Biochemist: A tyrosine on a strand of Mutator protein MutT, from Melghirimyces, marks the site for this minibinder.

The target is MGDYRLPISVKGVLLDASDRICLLKNERNQWELPGGRLERGESPEQALVREIREELGIQVLISHLLDTWIFEVLPGKEVLIVTYRCYWDGEGQIERSEEHEALEWFSLDDLKGIEFPDGYQKAVQKSLDR

The starting binder is SPFDADEVHELFRMIRDLGLSANGAIEVLQVAQHDAEAAERLFQEVEADFRRKSKDQEGVDRVLALLRKILDRAVAALRAAQAAARQ

Computed backbone of the complex, before any changes:
């Protein structure tokens, strides 16, 4: 009986001063939080800073862990999602990387019309509870 | 949460209004969550940099005061967590 092993993705809830959240649309046309796979030799914080710089071209402050959950991305394919609260200084132009189909800022009301995974929705709600 | 969102956003807005980069302040606060002494050294570097680059020294004073407030809260949270882990 082998160990339970799954990849880890680190994600960020990036809210601006107006409580709008940054989401990216992936190659499957699904909205997701910015972030990506944890690589060997990185802390989760380091991975998130790297991924956000790659995906959005910005520097962020990583604050605190919001939630962890297991996401079944495809049948039989599970990923551990580790989600942090992040802050952006508002400097520079946010630029979508080629890997994503879209980048948008959503108000909290607009999120109600957007379908994206429950685990991300719960993390966003936790970021607002404080 | 070691950070108050309104204070962090206000800090960044004030730095931006002075035409300065927030990257140093971000580094101070990032490090403060793990290493109070290193964060203090970085704070001193940020202070020197802001004073050198801005003509509005009163604005710099206000930014540094808010950065200090946020830094001190983060360090207090770090020290409380370290003390709890030893019990």
């Amino acid at each position: 009986m082998g160990d339970y092993r799954l990849p880890i993705s680190v994600k960020g809830v990036l809210l601006d001063a107006s409580d709008r959240i940054c989401l990216l649309k992936n190659e499957r046309n699904q909205w997701e939080l910015p972030g990506g796979r944890l690589e060997r030799g990185e802390s989760p914080e380091q991975a998130l800073v790297r991924e956000i710089r790659e995906e959005l071209g910005i520097q962020v402050l990583i604050s605190h862990l919001l939630d962890t959950w297991i996401f079944e991305v495809l049948p039989g394919k599970e990923v551990l999602i580790v989600t942090y609260r992040c802050y952006w200084d508002g400097e520079g132009q946010i630029e979508r990387s080629e890997e994503h189909e879209a980048l948008e800022w959503f108000s909290l009301d607009d999120l109600k019309g957007i379908e994206f995974p429950d685990g991300y929705q719960k993390a966003v709600q936790k970021s607002l509870d404080r | 949460s070691p950070f108050d969102a309104d204070e962090v956003h206000e800090l960044f807005r004030m730095i931006r209004d002075l035409g300065l980069s927030a990257n140093g302040a971000i580094e101070v606060l990032q490090v403060a969550q793990h290493d109070a002494e290193a964060a203090e050294r970085l704070f001193q570097e940020v202070e020197a940099d802001f004073r050198r680059k801005s003509k509005d020294q009163e604005g710099v004073d206000r930014v540094l005061a808010l950065l200090r407030k946020i830094l001190d809260r983060a360090v207090a949270a770090l020290r409380a967590a370290q003390a709890a882990a030893r019990q």

Structural biologist: That is the target's Tyr87. Structures and binding effects here are computed, not measured, and may be mistaken. Every substitution is in the binder, and each design is built on and compared with the running best, initially the start.

Biochemist: Do histidine 9 to lysine and isoleucine 26 to histidine sacrifice binding strength?

Structural biologist: Yes, predicted strength falls sharply, with no reliable pose. His9, on helix 1, meets target Asp16, Ala17 and Tyr87; Ile26, on helix 2, meets target Gln59 and Leu61. Polar histidine may suit that leucine poorly.

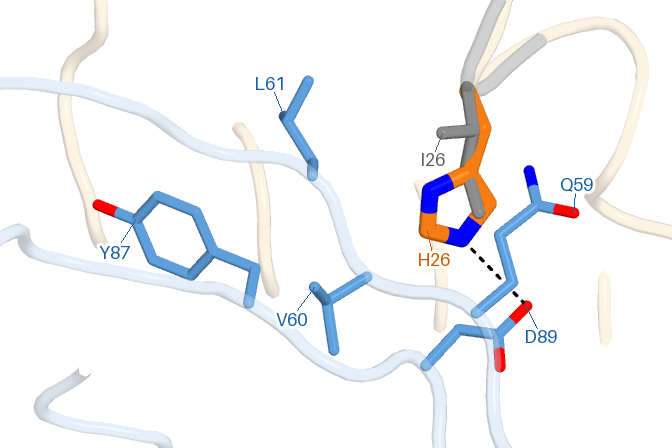
Isoleucine 26 to histidine near target Gln59 and Leu61, with the old side chain gray, the new orange and target residues blue. Only one of the repeated predictions is pictured each time, with dashes for its possible hydrogen bonds; the description keeps to bonds found in a majority of the models.

Biochemist: Do asparagine 23 to tyrosine and glutamine 33 to aspartate help or hurt?

Structural biologist: They hurt badly in the prediction, leaving the pose uncertain. On helix 2, Asn23 touches target Gln59, and Gln33 hydrogen-bonds to target Ile62's backbone, which shorter aspartate may not reach.

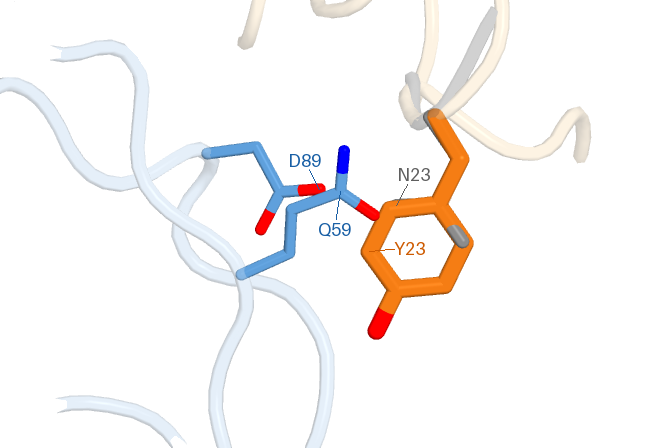
Asparagine 23 to tyrosine, overlaid on the earlier pose, near target Gln59.

Biochemist: With phenylalanine 3 to leucine and leucine 29 to valine, should we expect improvement?

Structural biologist: No, expect a decline. Loop residue 3 keeps target Leu61 and Ser63 but loses Tyr87, while residue 29, on helix 2, still touches target Leu61. Smaller side chains probably cover less surface.

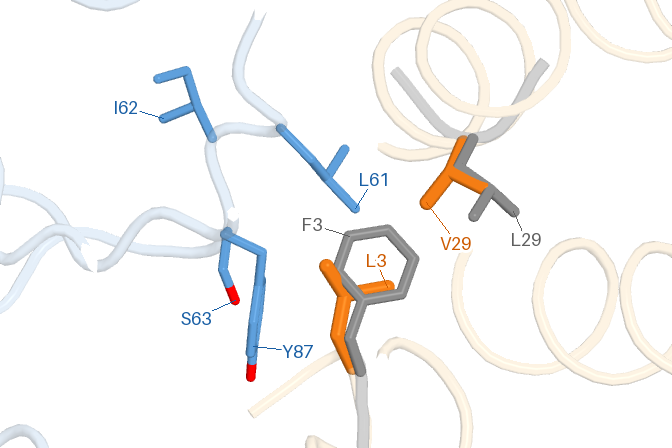
Phenylalanine 3 to leucine and leucine 29 to valine near target Leu61 and Tyr87.

Biochemist: Do phenylalanine 12 to tyrosine and glutamine 33 to leucine cost strength?

Structural biologist: Yes, heavily, the prediction says, and no dependable pose emerges. Phe12, on helix 1, lies against target Tyr87, Trp88 and Asp89, where a hydroxyl may not fit. Leucine's side chain cannot hydrogen-bond as Gln33 does.

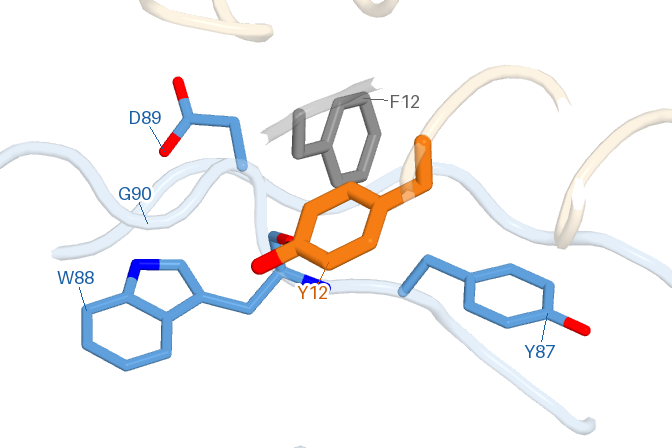
Phenylalanine 12 to tyrosine near target Tyr87, Trp88 and Asp89.

Biochemist: Do serine 1 to asparagine and leucine 20 to arginine help or hurt?

Structural biologist: Neither, as modelled. Asn1 keeps serine's hydrogen bond to target His64 and adds one to Ser63, to no evident benefit. Loop residue 20 has no lasting contact either way. The start stays.

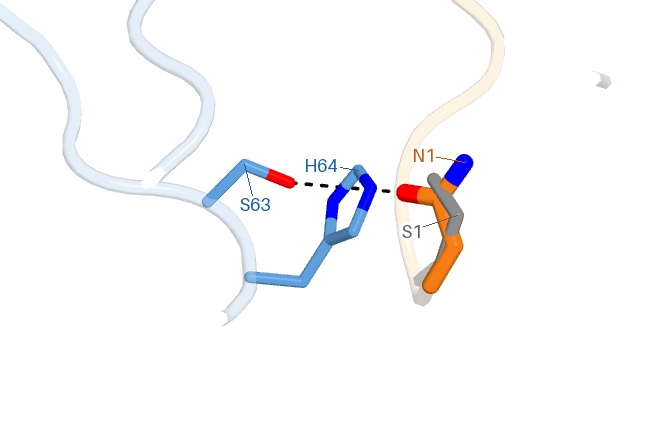
Serine 1 to asparagine near target Ser63 and His64.

Biochemist: Should phenylalanine 3 to proline and phenylalanine 12 to tryptophan improve the binder?

Structural biologist: No, expect a steep decline and an unsettled pose. Both original rings touch target Tyr87. Proline constrains the loop and tryptophan may be too bulky; either could be responsible.

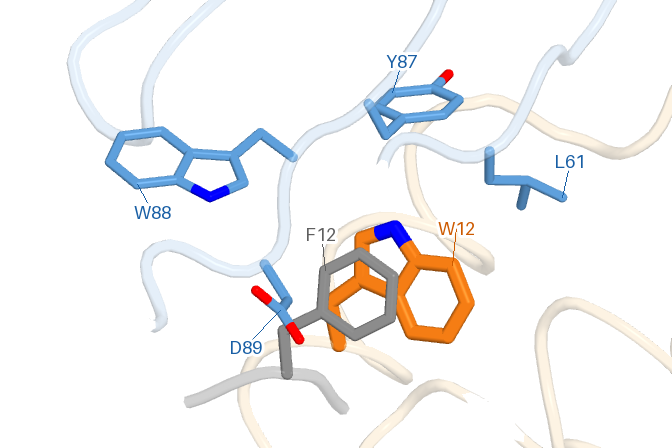
Phenylalanine 12 to tryptophan near target Tyr87 and Trp88.

Biochemist: Do phenylalanine 3 to leucine, histidine 9 to phenylalanine and alanine 22 to serine sacrifice strength?

Structural biologist: No, predicted strength improves, making this the running best. Phe9 keeps histidine's partners and adds target Leu15, plausibly because a greasier ring suits that patch. Leu3 trades ring contact with target Tyr87 for a hydrogen bond from its own backbone. Residue 22, on helix 2, still touches target Asp89. The credit cannot be divided.

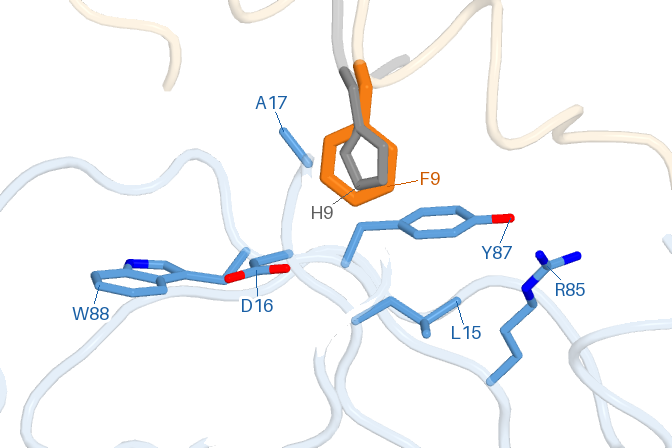
Histidine 9 to phenylalanine near target Leu15, Ala17 and Tyr87.

Biochemist: Do aspartate 6 to asparagine and phenylalanine 12 to tyrosine help or hurt?

Structural biologist: They are predicted to hurt greatly, with no trustworthy pose. Neutral asparagine cannot keep Asp6's salt bridge to target Arg130, and tyrosine again brings a hydroxyl toward target Trp88 and Asp89.

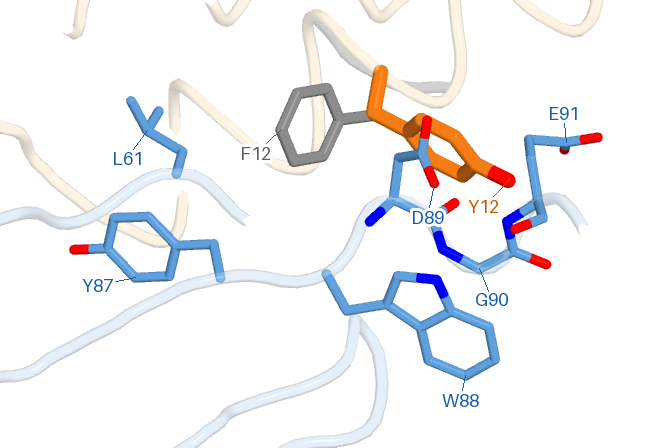
Phenylalanine 12 to tyrosine, overlaid on the earlier pose, near target Trp88 and Asp89.

Biochemist: If we introduced alanine 5 to arginine and phenylalanine 9 to isoleucine, should we expect improvement?

Structural biologist: No, expect a large decline. Of the ring's partners, Ile9 retains only target Ala17. Arg5 keeps alanine's contact with target Tyr87, adds Leu15 and pairs with Asp19, but nears the like-charged Arg85.

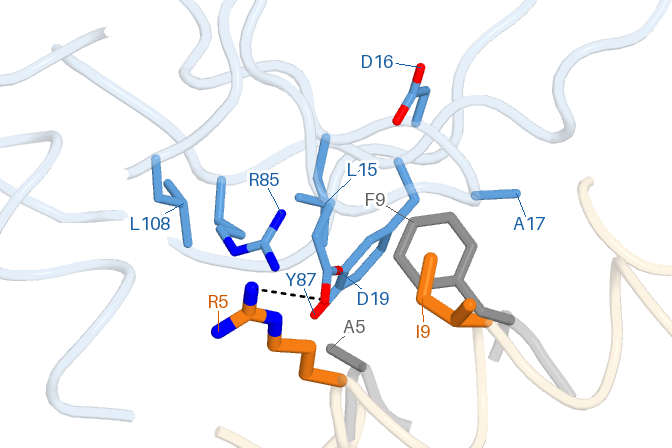
Phenylalanine 9 to isoleucine and alanine 5 to arginine near target Ala17, Asp19 and Arg85.

Biochemist: Do phenylalanine 12 to leucine and isoleucine 26 to methionine weaken binding?

Structural biologist: Yes, predicted binding is much weaker. Met26 keeps isoleucine's partners, but Leu12 loses target Trp88, suggesting insufficient reach. Binder Phe9 also loses target Leu15.

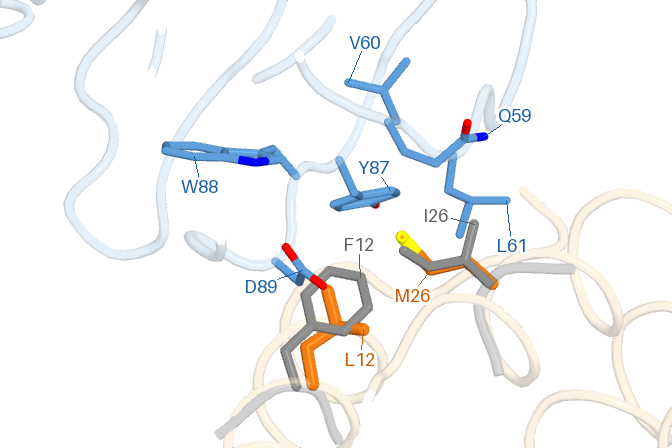
Isoleucine 26 to methionine and phenylalanine 12 to leucine near target Leu61 and Trp88.

Biochemist: Do glutamate 7 to aspartate and asparagine 23 to serine help or hurt?

Structural biologist: They help in the model, and both carry forward. Ser23 hydrogen-bonds to target Gln59, which asparagine merely touched, a plausible source of the gain. Residue 7 has no stable contact before or after, and binder Ser1 releases target His64.

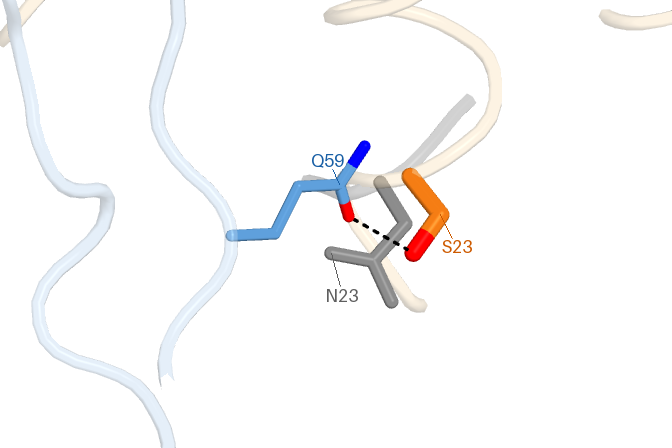
Asparagine 23 to serine near target Gln59.

Biochemist: Should we expect improvement from leucine 3 to glutamine and glutamine 30 to methionine?

Structural biologist: No, expect a severe decline. Polar Gln3 abandons target Leu61 and Ser63. Met30, on helix 2, still touches target Leu61 and Ile62, but lacks the amide that bonded to Ile62's backbone.

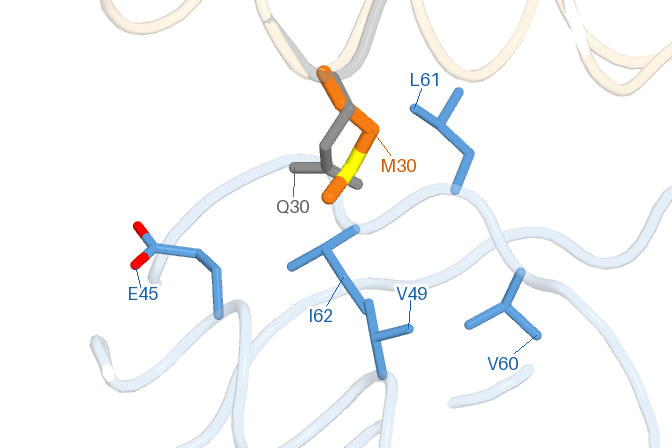
Glutamine 30 to methionine near target Leu61 and Ile62.

Biochemist: Do valine 8 to leucine and leucine 29 to valine sacrifice strength?

Structural biologist: No, predicted strength is preserved, though the running best stands. Longer Leu8 adds target Leu61 to its Tyr87 contact, perhaps offsetting the smaller Val29, which still touches that leucine.

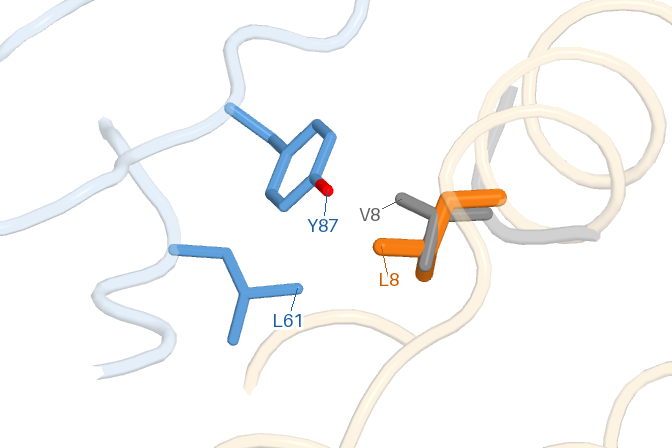
Valine 8 to leucine near target Leu61 and Tyr87.

Biochemist: Do alanine 5 to proline and phenylalanine 12 to isoleucine help or hurt?

Structural biologist: They hurt greatly, by prediction. Pro5 stays against target Tyr87, but Ile12 loses Tyr87 and Trp88, probably lacking the ring's breadth. Binder Arg16 also loses its salt bridge to target Glu91.

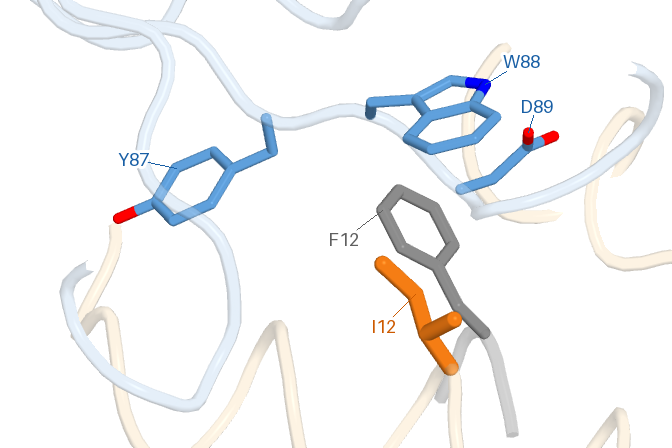
Phenylalanine 12 to isoleucine near target Tyr87 and Trp88.

Biochemist: With leucine 3 to phenylalanine and phenylalanine 12 to methionine, should the binder improve?

Structural biologist: No, expect a decline. Phe3 regains target Tyr87, while Met12 loses it but keeps Trp88 and Asp89. A long, flexible chain may only partly replace the ring.

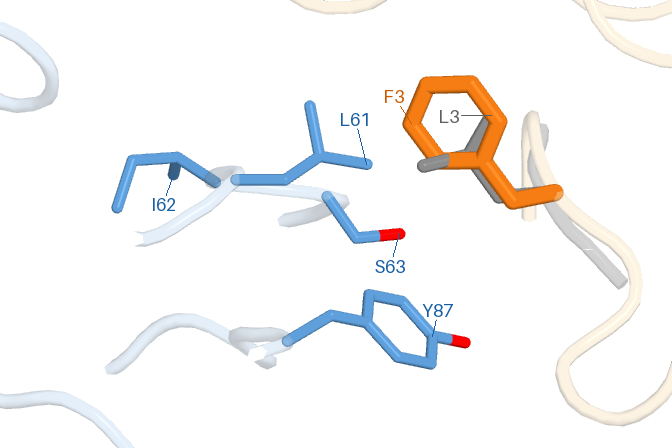
Leucine 3 to phenylalanine near target Leu61 and Tyr87.

Biochemist: Do valine 8 to leucine and phenylalanine 12 to histidine cost strength?

Structural biologist: Yes, the predicted loss is large and the pose unresolved. Both original residues touch target Tyr87. Leu8 was tolerated earlier, so suspicion falls on the smaller, more polar ring at 12.

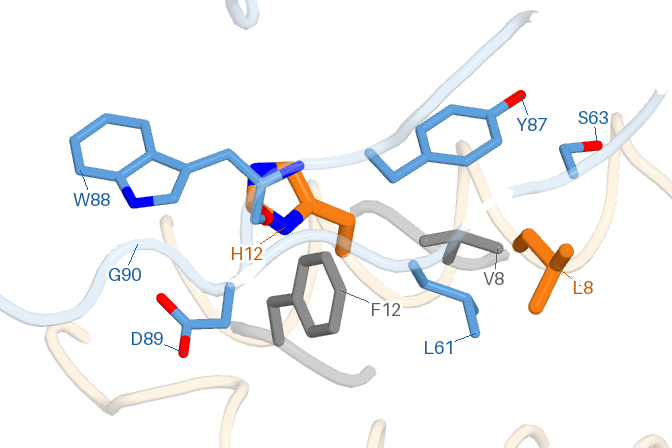
Phenylalanine 12 to histidine and valine 8 to leucine near target Tyr87 and Trp88.

Biochemist: Do leucine 71 to histidine and alanine 74 to valine help or hurt?

Structural biologist: They help computationally, giving a new running best. Both sit on helix 4, without sustained target contact before or after. Binder Ser1 now hydrogen-bonds to target Ser63 and His64, but other contacts disappear, so the gain lacks a clear explanation.

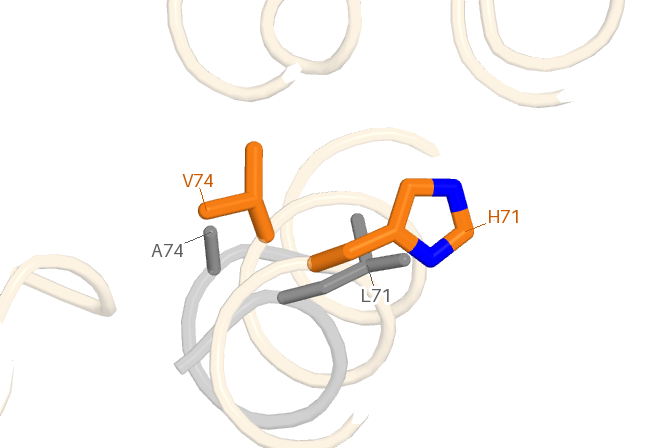
Leucine 71 to histidine and alanine 74 to valine, with no target residue close enough to draw.

Biochemist: If we introduced leucine 29 to valine and glutamine 30 to alanine, should we expect improvement?

Structural biologist: No, expect a decline. Val29 keeps target Leu61, but Ala30 only grazes it and loses Ile62, hydrogen bond included. Alanine seems too short.

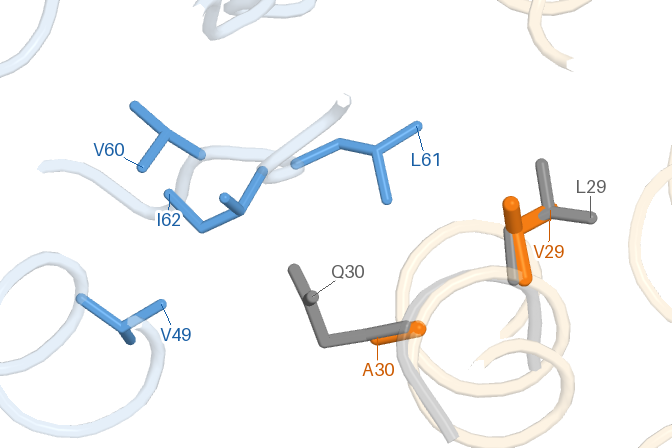
Glutamine 30 to alanine and leucine 29 to valine near target Leu61 and Ile62.

Biochemist: Do leucine 3 to methionine and glutamine 33 to glutamate sacrifice strength?

Structural biologist: Yes, predicted strength drops. Met3 preserves leucine's contacts. Glu33 loses the bond to target Ile62's backbone and approaches target Glu45, so repulsion is a likely contributor.

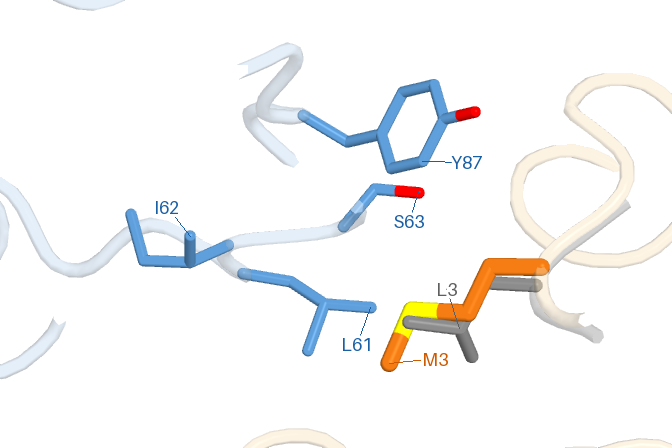
Leucine 3 to methionine near target Leu61, Ser63 and Tyr87.

Biochemist: Which design is best overall?

Structural biologist: The one carrying Leu3, Asp7, Phe9, Ser22, Ser23, His71 and Val74. It is predicted to bind far better than the start, with a confidently modelled interface.

Its sequence is SPLDADDVFELFRMIRDLGLSSSGAIEVLQVAQHDAEAAERLFQEVEADFRRKSKDQEGVDRVLALLRKIHDRVVAALRAAQAAARQ

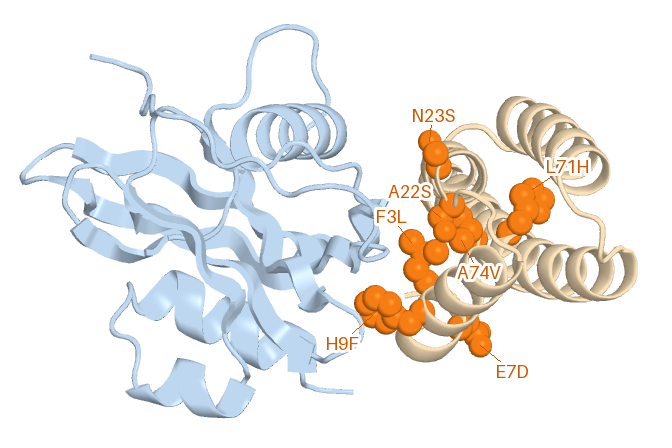
The final complex, with the target pale blue, the binder pale orange and substituted side chains as orange spheres.

Biochemist: What does this target want from a binder?

Structural biologist: The predictions favor nonpolar cover over target Leu61 and Tyr87, from binder Leu3, Ala5, Val8, Ile26 and Leu29. They favor phenylalanine at binder position 9, against target Ala17 and Tyr87, and at 12, against target Trp88 and Asp89. Polar partners complete the interface: binder Gln30 and Gln33 for target Ile62's backbone, Ser23 for target Gln59, and Arg16 for target Glu91.

They argue against replacing Phe12, putting glutamine at 3, removing the amide at 30 or placing an acid at 33. Substitutions always come in combination here, so each individual preference remains an inference.